Designing an antibody Fv against ribosomal protein bS16

A site that mixes greasy side chains with positive charges and polar groups poses a double problem: a binder must cover the nonpolar surface while offering partners to the polar atoms it takes away from water. The target here is bS16, a protein of the bacterial small ribosomal subunit, and the binder is an antibody Fv.

Target sequence: MLKIKLTPTGKRNHRQYRIVVAEDREKLTGNIIEHLGHFDPHAKADQVKLNRDLYQSWLAKGAQPTQTIRALVAKSQMVSPANH

Starting Fv: VH: EVQLVQSGAEVKKPGSSVKVSCKASGGTFNNYEVSWVRQAPGQGLEWMGGIFAEYDLPNYAQKFQGRVTITADESTSTAYMELSSLRSEDTAVYYCARFNEDEDEPPIWGQGTLVTVSS VL: NFMLTQPHSVSESPGKTVTISCTRSSGRFNFRYVYWYQQRPGSAPTTVIYRGNKRPSGVPDRFSGSIDSSSNSASLTISGLKTEDEADYYCQSSSLSGLLYVFGGGTKLTVL

This is the structural model for those sequences.
Amino acid sequence: MLKIKLTPTGKRNHRQYRIVVAEDREKLTGNIIEHLGHFDPHAKADQVKLNRDLYQSWLAKGAQPTQTIRALVAKSQMVSPANH
Amino acid sequence: EVQLVQSGAEVKKPGSSVKVSCKASGGTFNNYEVSWVRQAPGQGLEWMGGIFAEYDLPNYAQKFQGRVTITADESTSTAYMELSSLRSEDTAVYYCARFNEDEDEPPIWGQGTLVTVSS
Amino acid sequence: NFMLTQPHSVSESPGKTVTISCTRSSGRFNFRYVYWYQQRPGSAPTTVIYRGNKRPSGVPDRFSGSIDSSSNSASLTISGLKTEDEADYYCQSSSLSGLLYVFGGGTKLTVL
């Protein structure tokens, strides 16, 4: 099953994340197929950087975003924090 | 086996704040959402908000926006819900629950914390 | 936003079968996001069905969950009713964004 998920990067006390398409298997995580963006929880602004056209194209191909990815994308589209 | 252990019952006056804790004993909140759900006497379950603790990503129900703050401390595997400007209508049992909709495992619930708001 | 509507109460005799409905007001149910909780008086809720039709360890197989997409509803079915099944039952689902969770109003099951 193709998934869209966060993968950690950076230092342990300054963890950042890549938004990726990957094959998710019971044993081990498969290879990263595509890089869609970046999430920096420590940034003052623009914490989420996402190639939205590429994201939508992978959704259309049946890739399944995790709950965290759905929440992150929805929050990054809002003018204020109180929506959706 | 993971258990969610909540802080003890509290009696509060109107206009004050309450902060309830929820500790994952024997586990962690990494890879989980911690939700806060309340139940007024004789009423149903009402979702207040939650947090993806690993990412410090809170979400709040519109009804509680501006009055509720949900936080987590990864080092102690403890989540917190603070509700401010308390009213008598906030008298309820407050539950935490640990969810992951993407995993093949059931949500688990804390034992509940009674908060009584009286003059 | 959406609402989940449940009947206020249902009752049935021991050994019989009941079905508790949960109808979503807008947006389609996704089978992966439907959960059912049992709450006995004075106790915390416990999960009886998760991800639409799965039972946690220790939940009897007489509990089952289903979705009817034509009526946009989910159902909890309890067969072989026992007096210990007497409780309040809540359905729960999330929004498509994953940001919001909604509970049904709850159903009081009485076993006569």

Nothing here is measured; all structures and outcomes are computed predictions. Binder residues carry H: or L: for the heavy or light chain, target residues have no prefix, and numbering is sequential along each chain. Every mutant is made from, and compared with, the template, meaning the best design so far.

L:L99, in CDR-L3, rests against A71, A74 and K75 on a target helix. What would you expect from L:L99I? Expect roughly unchanged binding. The isoleucine settles against Q67, R70 and A71, earlier on the same helix, and nearby hydrogen bonds are both made and broken. These exchanges may cancel out, and the template stays.

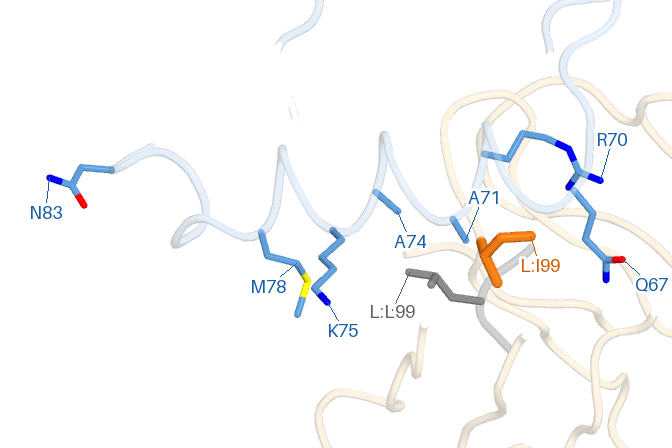
L:L99I near Q67, R70, A71, A74 and K75, with the old side chain gray, the new one orange and target residues blue. Dashes in these pictures mark polar contacts in a single prediction; the description keeps to bonds found in a majority of the models.

Does L:L99K, which puts a positive charge in place of that same helix-contacting leucine, reduce affinity? No, the prediction leaves it about as it is. The lysine touches only A71, and hydrogen bonds from H:P58 and H:N59 to K75 disappear. Neither those bonds nor the leucine's wider reach seems essential.

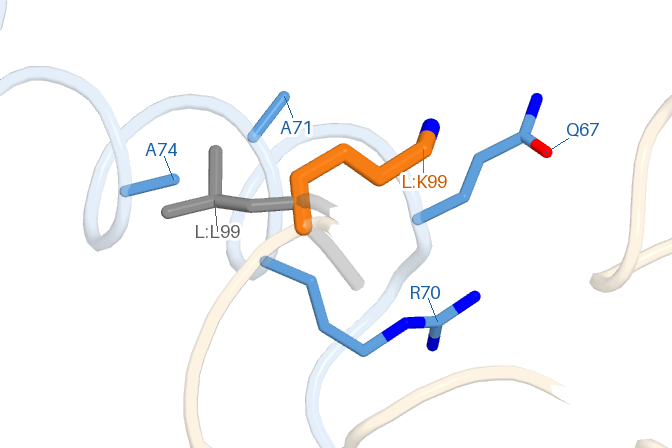
L:L99K near Q67, R70, A71 and A74, with the old binder overlaid on the new pose.

H:E54, in CDR-H2, only grazes Y17. Might H:E54F be expected to bind more poorly? No; predicted binding is similar. The ring lies against R15 and Y17, while H:E33 loses its hydrogen bond to Q67. The added packing may be too peripheral to matter, or may be offset by that loss.

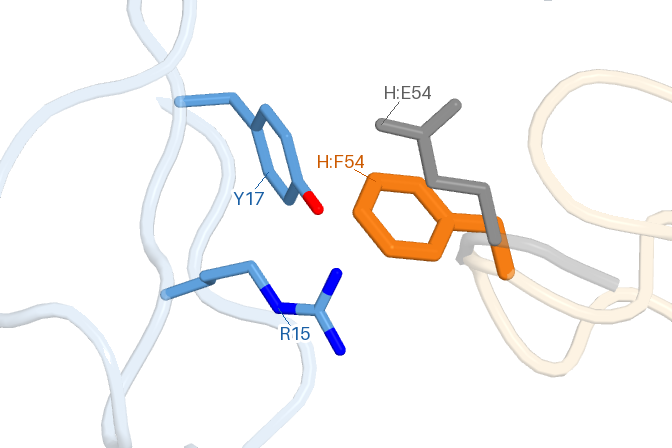
H:E54F beside R15 and Y17.

L:S97, in CDR-L3, shares a hydrogen bond with A71, backbone to backbone. How would binding shift if the binder took on L:S97K? It is predicted to stay about level. The pose moves, the lysine finds no lasting partner, and bonds to K75 and R70 are lost. A new backbone hydrogen bond from H:E101 to Q67 may partly compensate.

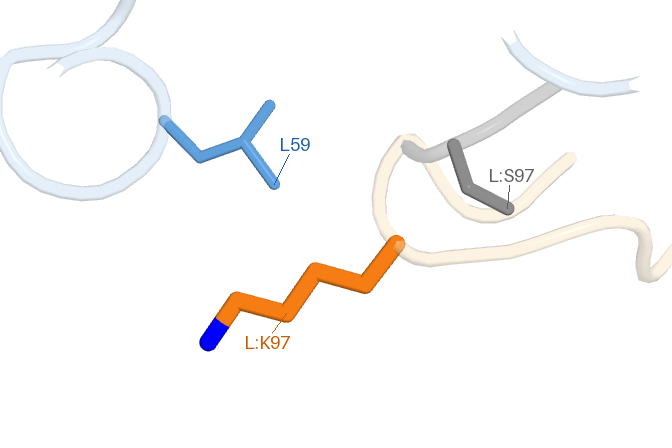
L:S97K near target residue L59, with the old binder overlaid on the new pose.

L:R32, in CDR-L1, just brushes Q64. What would you expect if L:R32T were applied? Expect much the same binding. The shorter, neutral threonine makes no stable contact and the other interactions persist, which suggests that the arginine contributes little in this template.

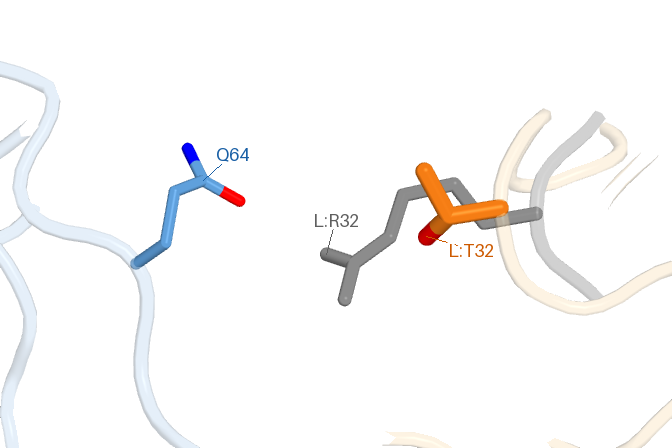
L:R32T beside Q64.

H:Y55, in CDR-H2, nestles among the target's L6, Y17, F39 and T68. Does H:Y55K reduce affinity? Yes, predicted affinity falls, and the mutation is dropped. The mutant cannot be placed reliably on the target, so its contacts are unknown. A likely reason is that this largely nonpolar patch cannot repay the cost of stripping water from a charged amine.

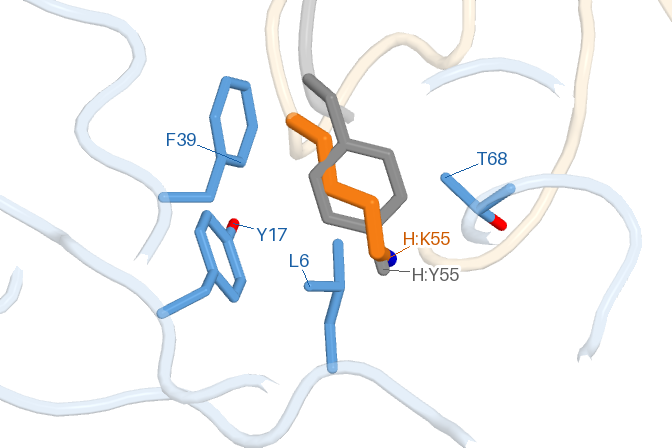
H:Y55K with the target's L6, Y17, F39 and T68.

Might L:L99A, which trims the leucine lying on A71, A74 and K75 to a methyl group, bind more poorly? No; binding is expected to be similar. The pose adjusts, the alanine keeps only A71, and the heavy chain's hydrogen bonds to K75 go. Side-chain bulk appears to count for little here.

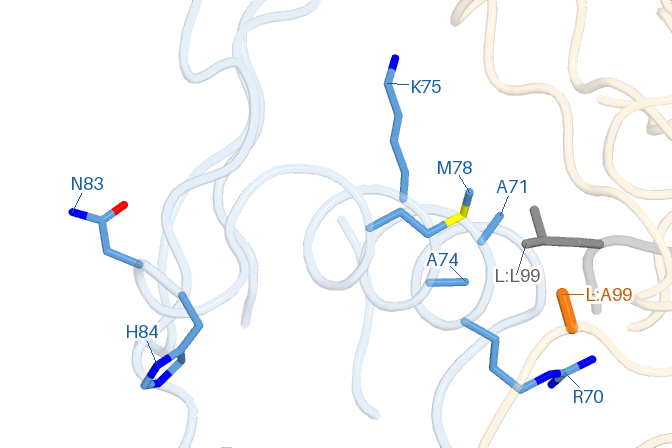
L:L99A near R70, A71, A74 and K75.

The next residue in CDR-L3, L:L100, has no persistent contact with the target. How would binding respond to L:L100N? The model predicts little change. The asparagine also stays unengaged, although hydrogen bonds to K75 and A71 give way to one between the H:E101 backbone and Q67. Those bonds again look exchangeable.

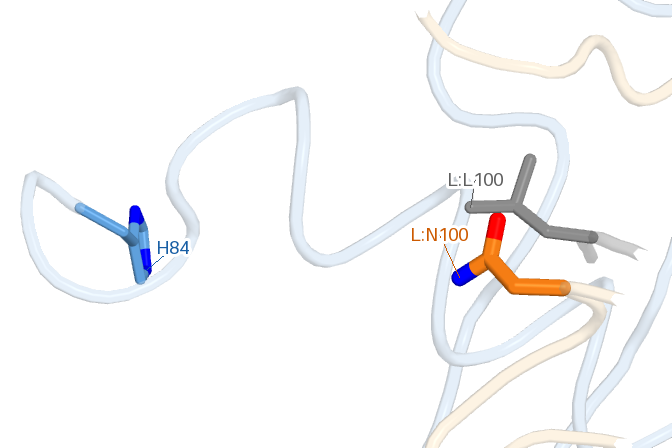
L:L100N with the target's H84.

Proline restricts the backbone and has no amide hydrogen to donate. What would you expect if L:L99P replaced the leucine that meets A71, A74 and K75? Expect binding to stay roughly where it is. The proline has no regular contact, the binder repositions, and L:L96 now meets P65 while heavy-chain contacts with Q67 and K75 lapse. The loop seems to have several comparable ways to sit.

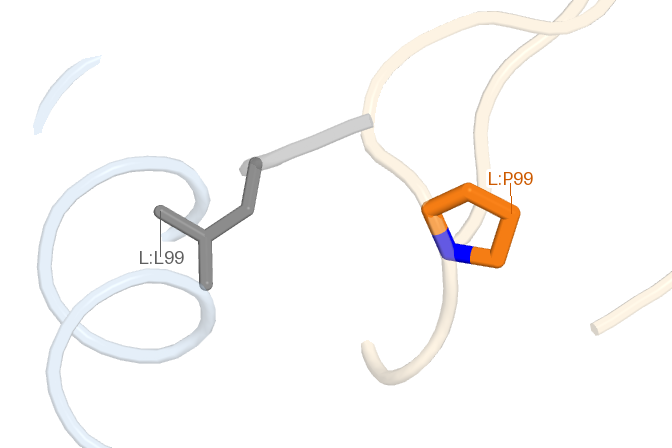
L:L99P, with the old binder overlaid on the new pose.

H:N59, in CDR-H2, forms a hydrogen bond with K75. Does H:N59P reduce affinity? Yes, it is predicted to, and the asparagine stays. No trustworthy pose emerges for this mutant. Since other mutants lose the same bond without penalty, the likelier cause is that proline distorts the backbone supporting CDR-H2.

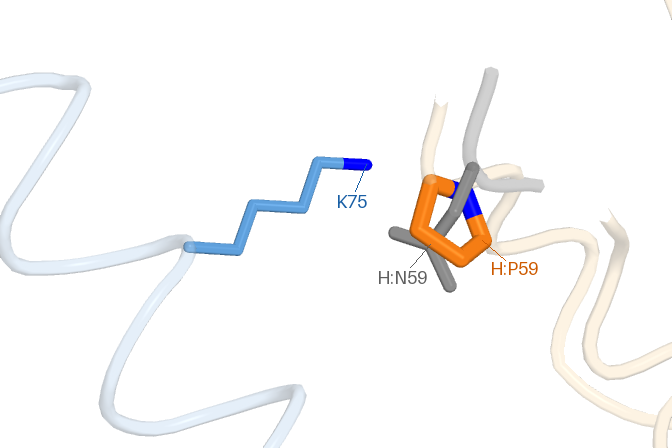
H:N59P with K75.

L:S95, in CDR-L3, does not consistently reach the target. Might the more flexible L:S95G mutant bind more poorly? No; computed binding is about the same. The glycine makes no stable contact either. Hydrogen bonds from H:E33 to Q67 and from H:N59 to K75 drop out, apparently at little cost, and the starting Fv remains the template.

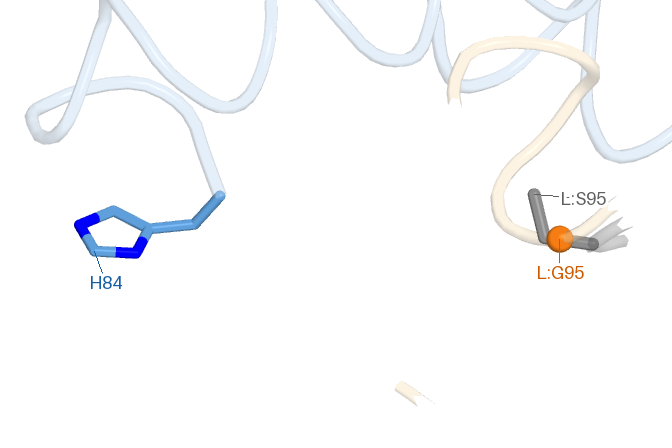
L:S95G with the target's H84.

H:E101, in CDR-H3, leans on Q67 and forms a salt bridge with R70. How would binding shift with H:E101D, which keeps the charge on a shorter side chain? It is predicted to strengthen, and this mutant becomes the template. The aspartate hydrogen-bonds to the backbone of Q67 and T68, and both bonds to and packs against the T68 side chain. Its own backbone also pairs with that of Q67.

These target residues begin a helix, where backbone amides lack their usual partners, so a short carboxylate probably serves as a good cap. Meanwhile H:E103 gains a salt bridge to R70. H:D102 gives up its hold on T66 and the Q67 backbone and comes close to the like-charged D24, a price apparently worth paying.

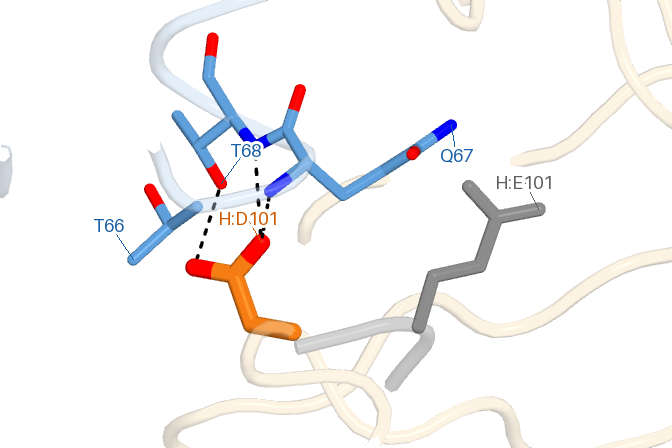
H:E101D beside T66, Q67 and T68, with the old binder overlaid on the new pose.

In this template, H:Y55 touches the target's L6, Y17 and T68. What would you expect from H:Y55I? Expect about equal binding, so the tyrosine is retained. Isoleucine keeps those partners and also reaches F39 and L72. Set beside the lysine result, this suggests that the patch needs a hydrophobic side chain, which need not be aromatic.

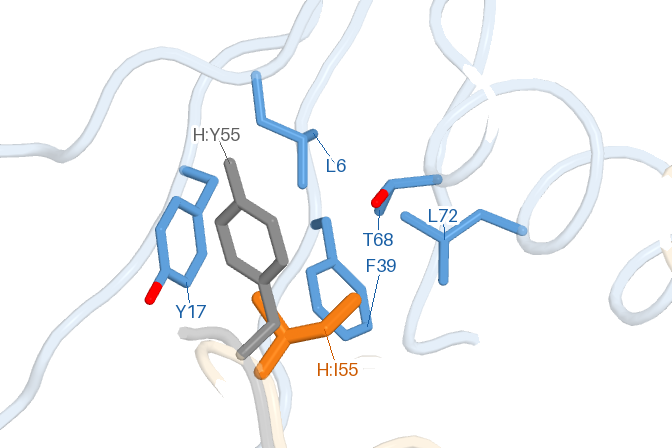
H:Y55I among the target's L6, Y17, F39, T68 and L72.

L:F31, in CDR-L1, has no settled partner on the target. Does L:F31R reduce affinity? No, it raises predicted affinity, and it joins H:E101D in the template. The arginine has no settled partner either, but L:Y33 gains a hydrogen bond to Q64, and H:D102 no longer sits close to D24. That repulsion also vanishes with H:Y55I, to no benefit. An indirect effect on loop shape is possible, but the contacts do not clearly explain the gain.

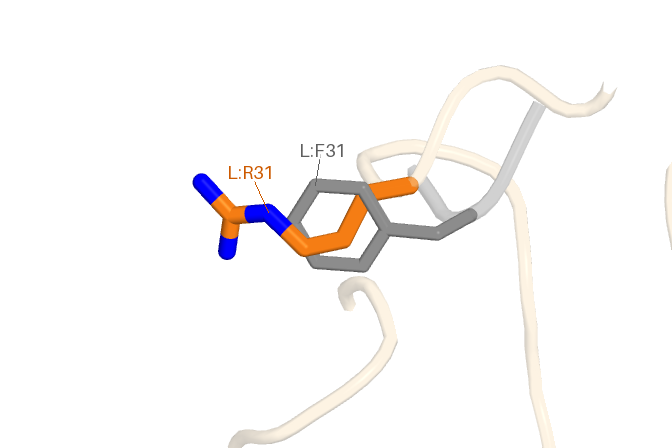
L:F31R, with no target residue near enough to be drawn.

L:G98, in CDR-L3, now makes a backbone hydrogen bond to Q67. Might L:G98I, which adds a branched side chain, bind more poorly? No; it is predicted to bind better, and the mutation is carried forward. The isoleucine covers V73 and A74, and its backbone bonds to R70. Elsewhere H:Y55 regains F39, H:N59 meets A71, H:E103 trades its R70 salt bridge for a hydrogen bond to Q67, and bonds from L:Y33 to R70 and H:P58 to K75 are lost. The gain plausibly comes from burying nonpolar helix surface that glycine cannot cover.

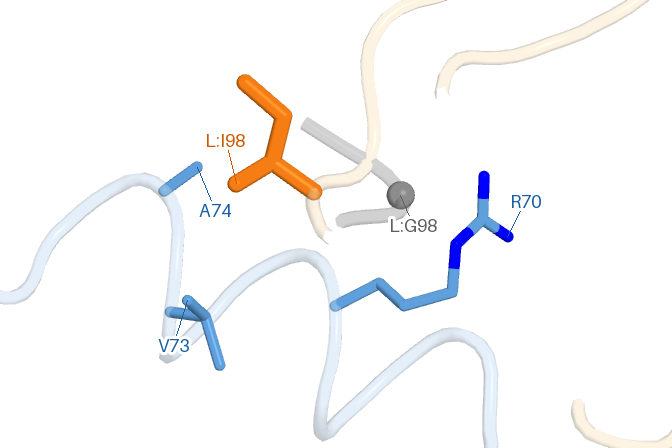
L:G98I beside R70, V73 and A74, with the old binder overlaid on the new pose.

In the updated template, the backbone of L:S95 hydrogen-bonds to R70. How would binding shift if the binder took on L:S95Y? It is predicted to hold about steady, so the serine stays. The backbone bond survives, as it needs no particular side chain. L:L96 gains contacts with the target's L59, P65 and R70, perhaps balanced by H:N59 leaving A71 and L:N30 losing its bond to Q64.

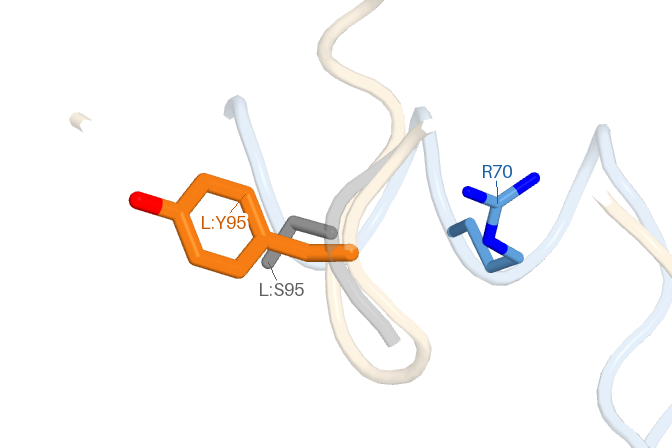
L:S95Y beside R70.

The best design overall is H:E101D + L:F31R + L:G98I, which is predicted to bind far better than the starting Fv and has a confidently modelled interface.

Final Fv: VH: EVQLVQSGAEVKKPGSSVKVSCKASGGTFNNYEVSWVRQAPGQGLEWMGGIFAEYDLPNYAQKFQGRVTITADESTSTAYMELSSLRSEDTAVYYCARFNDDEDEPPIWGQGTLVTVSS VL: NFMLTQPHSVSESPGKTVTISCTRSSGRFNRRYVYWYQQRPGSAPTTVIYRGNKRPSGVPDRFSGSIDSSSNSASLTISGLKTEDEADYYCQSSSLSILLYVFGGGTKLTVL

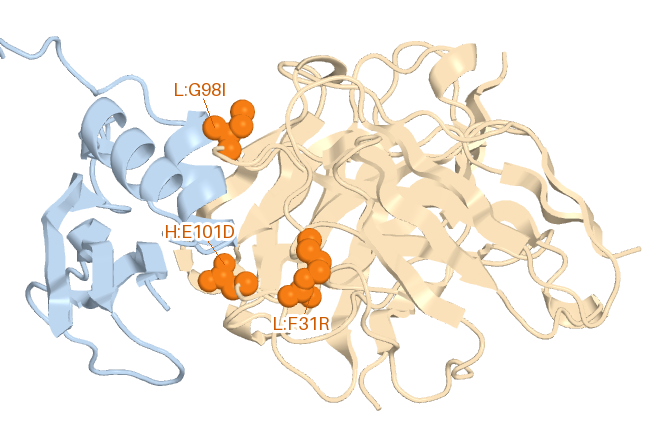
The final complex, with the target pale blue, the binder pale orange and the side chains that differ from the start as orange spheres.

The predictions favor a binder that grips the helix beginning at Q67 both at its tip and along its side. At the tip, they favor a short acid, H:D101, bonded to Q67 and T68. Along the side, they favor a hydrophobic residue, L:I98, over V73 and A74, with CDR-L3 offering hydrogen bonds to R70, mostly through its backbone. The target's L6, Y17, F39 and T68 patch suits tyrosine or isoleucine at H:55. H:F52 and H:L57 also pack along the helix, though no mutant tests them, and arginine is preferred to phenylalanine at L:31 for reasons that remain unclear.

The changes to avoid, by these predictions, are lysine at H:55 and proline at H:59. Little seems to be won by varying L:99, at least in the starting Fv, or by protecting the hydrogen bonds to K75.